A phenylalanine on a loop of the target, an HhH-GPD domain-containing protein from a Rhodothermales bacterium, lay at the center of the site covered by a 68-residue minibinder. Every structure here was computed, and every effect on binding was a prediction drawn from the modelled interface rather than a measurement.

Target sequence: MGGLARLIDNKVQHGAATLDEGADQLLESDGNALLIGILLDQRIKAEMAFTGPLKMRQRLGHLDMRKISKMDLEKLQDVFREKPAVHSFANMMAGRVQELAQTLVDEYKGDGANLWSDGSDLKTIQKRLGKIKGFGPSKCAMVGDALDLFGHRSF

Starting binder sequence: SEEEEEEEIFEKEGFTDDFIKKFRKARKKIPRKKARELLVKIVEAMIKMDAEKVFEVYDEIAEIAARN

Predicted complex (target, then binder):
Amino acid sequence: MGGLARLIDNKVQHGAATLDEGADQLLESDGNALLIGILLDQRIKAEMAFTGPLKMRQRLGHLDMRKISKMDLEKLQDVFREKPAVHSFANMMAGRVQELAQTLVDEYKGDGANLWSDGSDLKTIQKRLGKIKGFGPSKCAMVGDALDLFGHRSF
Amino acid sequence: SEEEEEEEIFEKEGFTDDFIKKFRKARKKIPRKKARELLVKIVEAMIKMDAEKVFEVYDEIAEIAARN
């Protein structure tokens, strides 16, 4: 069941999946934030992973994929290391998020919502997601429930 | 000290204080040579940005740290 099940339970029991309304609102409104949260959900609690995009936005002043893909990696790593850290493996995950940002710029016009906003079915969305570095079978399997939880799509 | 040197390496490579504490807990429960092997492996994996290897080594460290 994993961390996504816990986020679903949190939403039901406490009104916020991440236990942070601001983080939930960002995930609900920004497909890039949602994809970053899914990517960060590795060896940390799901609440930490899915709050990470809000930490990034607050520290950077934006969550713009073009700017993130072009910025100096060492400076992005500093953003991830600022306490409380975005991730337990901050330097590596900053690199992984920068690679995601570049892919979204190159293939999705800088907007992760383009993976699912054309009305495609879940299998198509999962296939698209699986072509992106860092999204293996487990993350592809969870994407439908994640999209539903944050109000982007229902299947 | 060895601990200070390890902490500087981990901070430079972007491991958090929480990870450092977990590694130290694991180190107390295994031979010095094994602890050194795990350190080298996870630092090299972090430098290469090899997420699968980082998570593999982390899972071993976490399992050791959890022993009674």

That phenylalanine, Phe89, was surrounded at the start by the binder's Phe15, Phe19, Met46, Val54, Phe55 and Tyr58, and the target's Met92 extended the nonpolar patch. The binder's backbone, from the end of helix 1 through the following loop, hydrogen-bonded to target Ser88, Ala90 and Asn91, while binder Asp59 formed a salt bridge with target Arg43. Each design made one substitution in the incumbent, the best binder up to that point, and was compared with it.

Met49→Gln, in the loop between binder helices 3 and 4, weakened predicted binding. The methionine had rested against target Met92 and Gly95, whereas the glutamine design could not be placed on the target reliably. An amide is probably a poor replacement for a thioether beside this nonpolar surface.

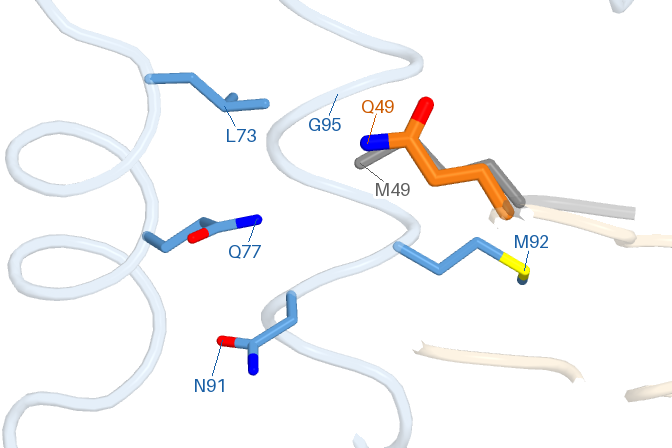
Met49→Gln near target Asn91, Met92 and Gly95, with the old side chain in gray, the new one in orange and target residues in blue. Only one of the repeated predictions is pictured each time, with dashes for its possible hydrogen bonds; the text follows the consensus of the predictions, so the two can differ.

Thr16→Ala, in the loop after helix 1, made predicted binding much stronger, and this design became the incumbent. Alanine kept both the backbone hydrogen bond and the packing with target Ser88, and nearby binder Asp18 gained a hydrogen bond to the same serine. Removing the threonine's hydroxyl and branch may have let Asp18 settle against Ser88.

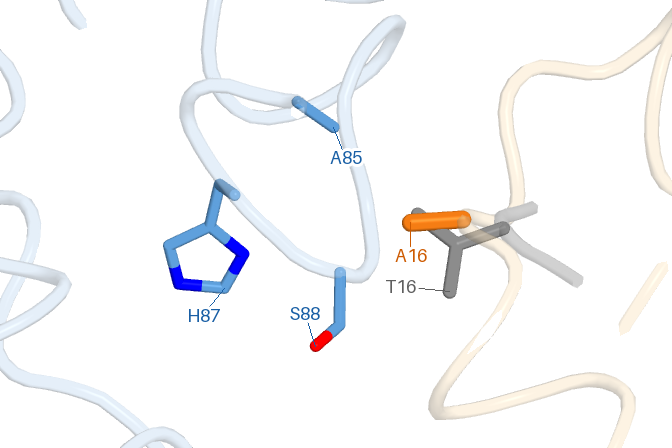
Thr16→Ala beside target Ala85, His87 and Ser88.

Asp18→Leu, early in helix 2, was computed to be strongly unfavorable. The aspartate had hydrogen-bonded to target Ser88 and packed against it, but leucine only grazed it, and binder Asp17 also lost its salt bridge to target Lys83. A hydrocarbon side chain cannot accept a hydrogen bond, which likely loosened this polar edge of the interface.

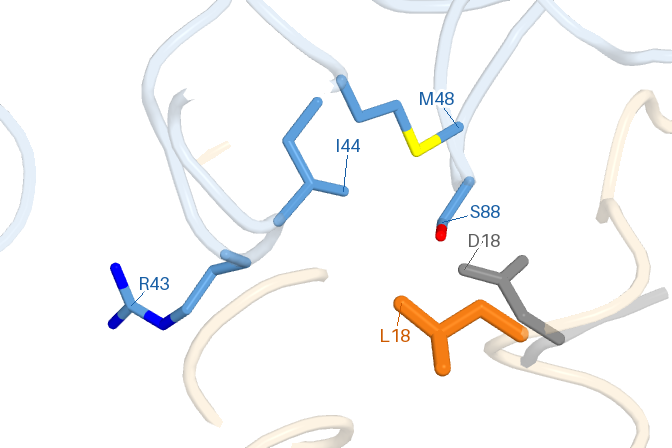
Asp18→Leu with target Arg43, Ile44, Met48 and Ser88.

With Asp59→Glu in helix 4, predicted binding was much weaker. Both acids lay against target Arg43 and formed a salt bridge with it, so the contacts did not explain the loss. Possibly the extra methylene made the same pairing harder to hold.

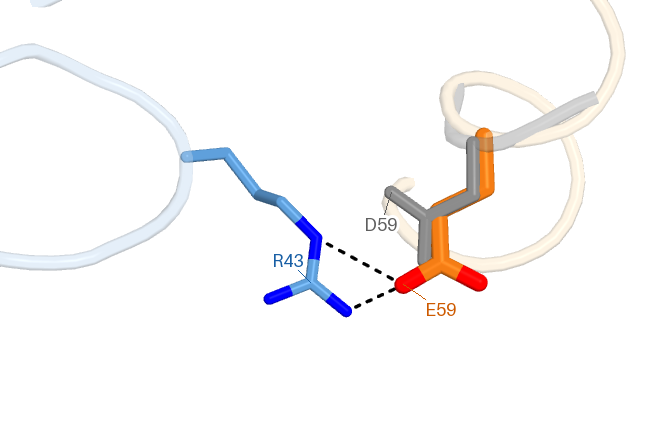
Asp59→Glu next to target Arg43.

Ala51→Phe, also in helix 4, was computed to be unfavorable. Alanine had touched only Met92 on the target; the ring reached Met93 and Arg96 as well, and binder Phe55 picked up a contact with Met93. The broader footprint did not account for the result, though a bulky ring may have fitted poorly where a methyl group sufficed.

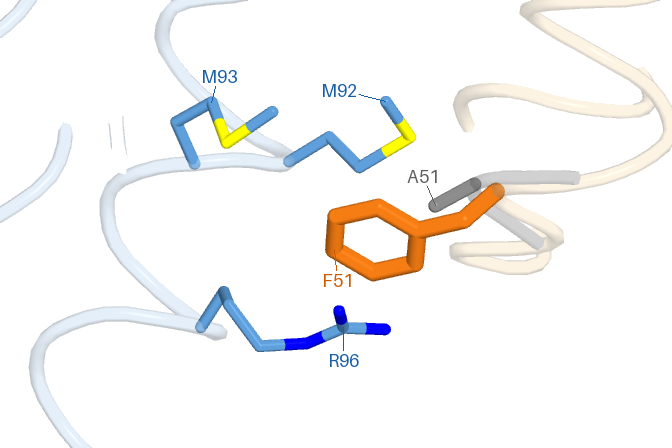
Ala51→Phe with target Met92, Met93 and Arg96.

Ala16→Ser left predicted binding much weaker. Serine retained alanine's contacts with target Ser88 and added a hydrogen bond to it. However, binder Asp18 lost its own bond to Ser88, binder Gly14 lost its backbone bond to target Ala90, and binder Met46 came away from target Met92. The Asp18 bond was absent with both serine and threonine at position 16, suggesting that a hydroxyl there disturbed the surrounding network.

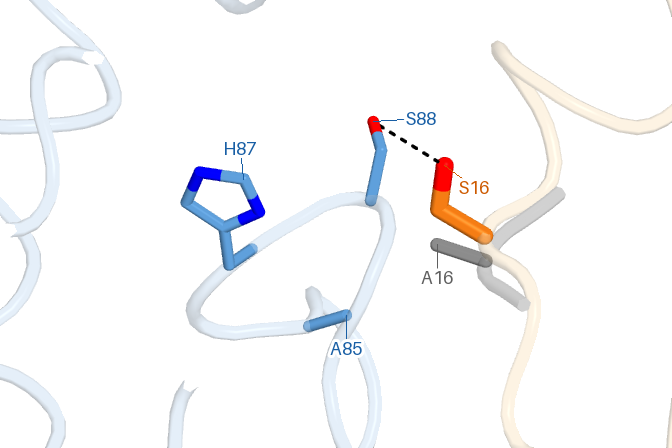
Ala16→Ser beside target Ala85, His87 and Ser88.

Met49→Leu sharply weakened predicted binding. In the incumbent, the methionine lay against target Asn91 and Met92, and leucine did likewise, leaving no obvious cause in the contacts. Taken with the glutamine design, this suggested that the position needed methionine's flexible, unbranched shape as well as its nonpolar character.

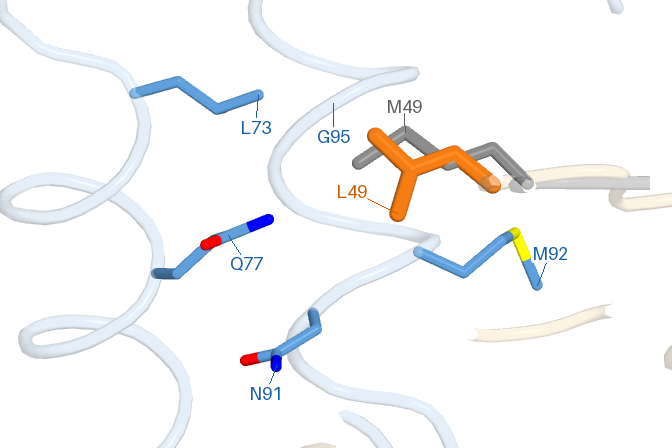
Met49→Leu near target Asn91, Met92 and Gly95.

Phe55→Tyr, in helix 4, was computed to be favorable and joined Ala16 in the incumbent. Tyrosine preserved the ring's packing with target Gln42, Arg43, Phe89 and Met92 and extended it to Met93, although binder Phe19 lost contact with Phe89. A ring with a polar tip may suit this mixed polar and nonpolar surface, but no new hydrogen bond from the hydroxyl was seen.

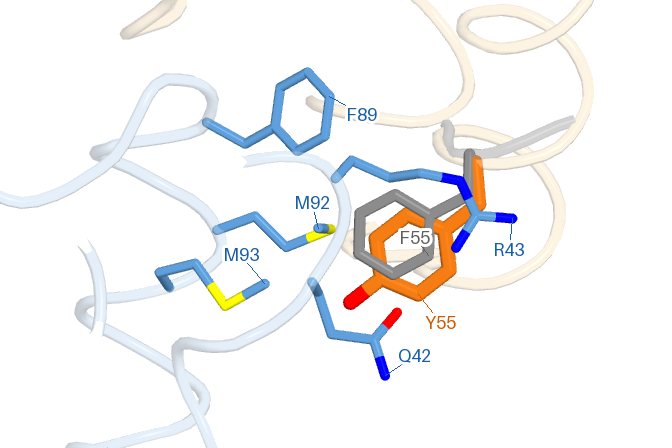
Phe55→Tyr among target Gln42, Arg43, Phe89, Met92 and Met93.

Predicted binding was much weaker after Asp18→Pro. The aspartate had been hydrogen-bonded to target Ser88, and the proline design gave no dependable bound arrangement. Like leucine, proline has no side-chain group to make that bond, and its ring may also have constrained the start of helix 2.

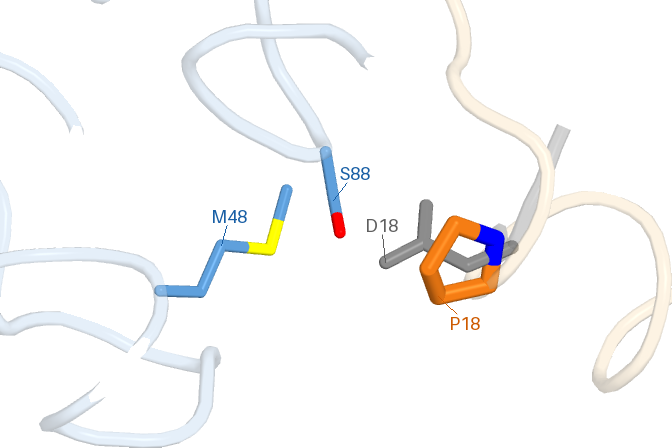
Asp18→Pro with target Met48 and Ser88.

Tyr55→Ser was computed to be highly unfavorable. The tyrosine had spanned the target from Gln42 and Arg43 to Phe89, Met92 and Met93; with serine, the binder's placement became uncertain. So short a side chain presumably left the middle of the interface unfilled.

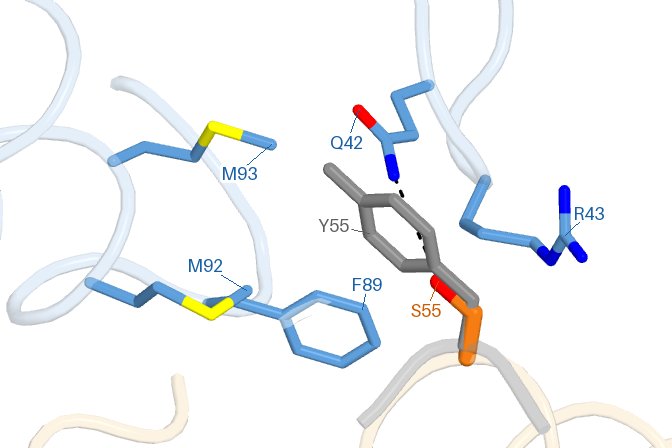
Tyr55→Ser among target Gln42, Arg43, Phe89, Met92 and Met93.

Tyr55→Trp gave weaker predicted binding. The indole met the same target residues as tyrosine, but contacts shifted elsewhere: binder Gly14 lost its backbone hydrogen bond to target Asn91, binder Lys12 gained one to that residue, and binder Phe19 returned to target Phe89. The larger ring may have nudged the binder into a less suitable seating. Reaching Met93 was evidently not enough to reproduce tyrosine's advantage.

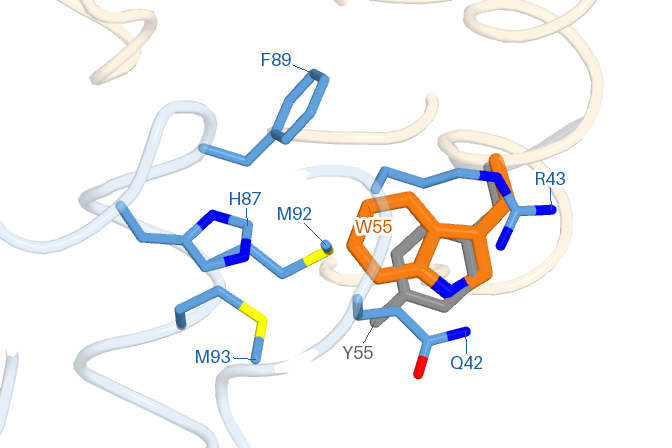
Tyr55→Trp among target Gln42, Arg43, His87, Phe89, Met92 and Met93.

At the end of helix 1, Glu13→Tyr made predicted binding much weaker. Either residue hydrogen-bonded to target Asn91 through its backbone, so the contacts offered no explanation. The glutamate's charge or its preference for helices may have mattered indirectly.

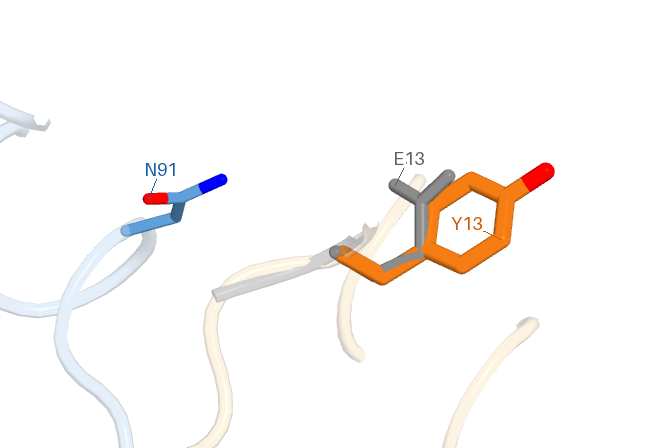
Glu13→Tyr beside target Asn91.

Arg27→Tyr, in helix 2, was computed to be strongly unfavorable. The arginine had made no consistent contact with the target, yet the tyrosine design could not be positioned with any certainty. No lost interface contact explained this, and an effect on the binder's own fold was one possibility.

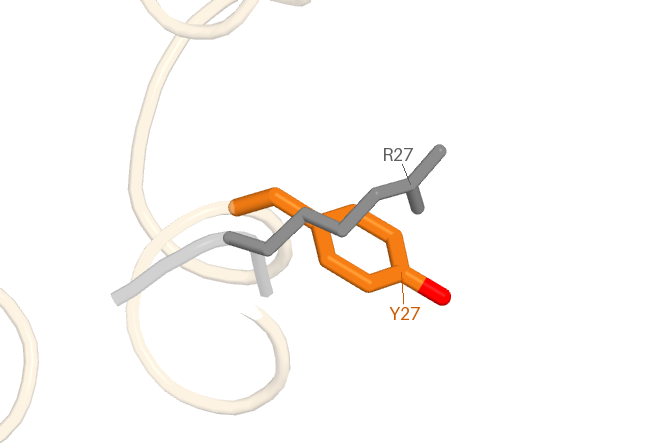
Arg27→Tyr, with the variant laid onto the incumbent's pose and no target residue close enough to be drawn.

Asp17→Glu, at the start of helix 2, left predicted binding essentially unchanged, and the incumbent kept its aspartate. The salt bridge to target Lys83 dwindled to a glancing contact, which suggested that this ion pair contributed little by itself.

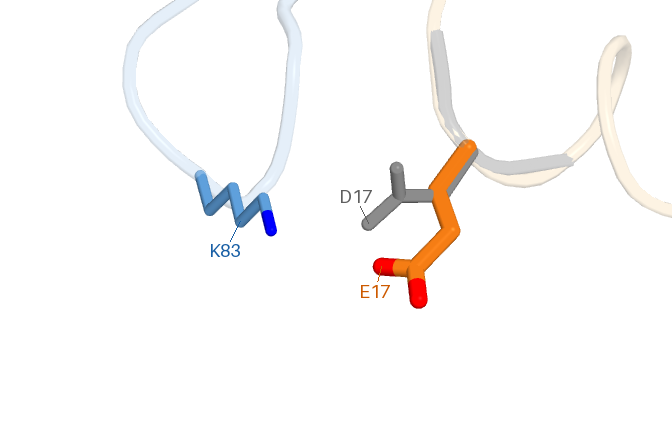
Asp17→Glu next to target Lys83.

Asp50→Glu, in the loop before helix 4, was computed to be about neutral and was not carried forward. Both acids merely brushed target Met92, so side-chain length seemed unimportant here.

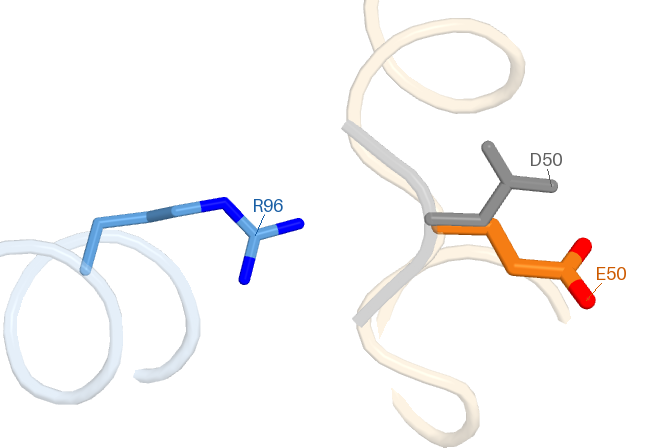
Asp50→Glu near target Arg96.

With Asp50→Leu, predicted binding was far weaker. The aspartate had hardly met target Met92, but the leucine design had no trustworthy position on the target. Since glutamate was tolerated, charge or polarity probably mattered, either for an exposed loop or for complementing the target's nearby Arg96, although no salt bridge to it was seen.

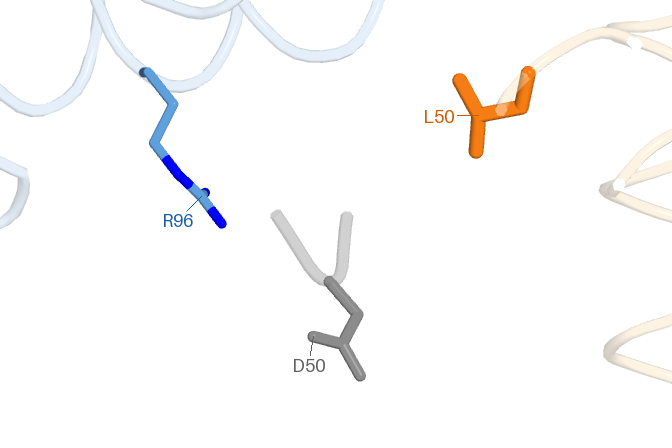
Asp50→Leu near target Arg96, with the variant laid onto the incumbent's pose.

The best design overall carried Thr16→Ala and Phe55→Tyr. Its interface was modelled with confidence, and its predicted binding was much stronger than that of the starting binder.

Final binder sequence: SEEEEEEEIFEKEGFADDFIKKFRKARKKIPRKKARELLVKIVEAMIKMDAEKVYEVYDEIAEIAARN

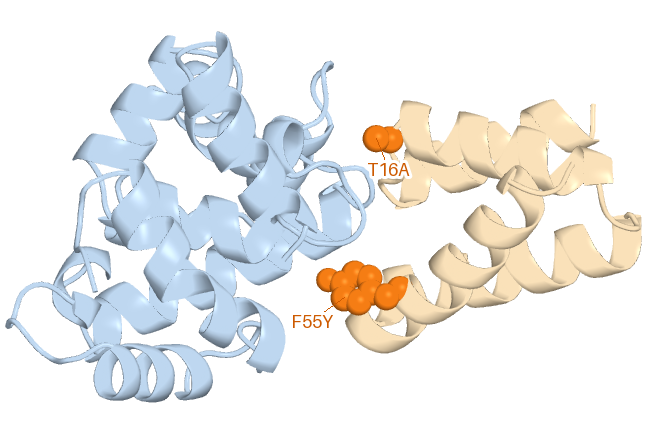
The whole final complex, with the target in pale blue, the binder in pale orange and the substituted side chains, Ala16 and Tyr55, as orange spheres.

The predictions favored a binder that covered target Phe89 and Met92 with nonpolar and aromatic side chains, supplied here by Phe15, Met46, Met49, Ala51, Val54, Tyr55 and Tyr58. Among the residues tried, that meant tyrosine at 55, methionine at 49 and a small alanine at 51. Along target Ser88 to Asn91, they favored backbone hydrogen bonds from binder Glu13, Gly14 and Ala16, with no hydroxyl at 16 and an aspartate at 18 to bond with Ser88. Opposite target Arg43, binder position 59 did better with the shorter acid, whereas either acid served at 17 and 50. The predictions argued against larger rings at 51 or 55, a small residue at 55, and trading the charged residues at 13, 18, 27 or 50 for nonpolar or aromatic ones, even where the side chain scarcely met the target.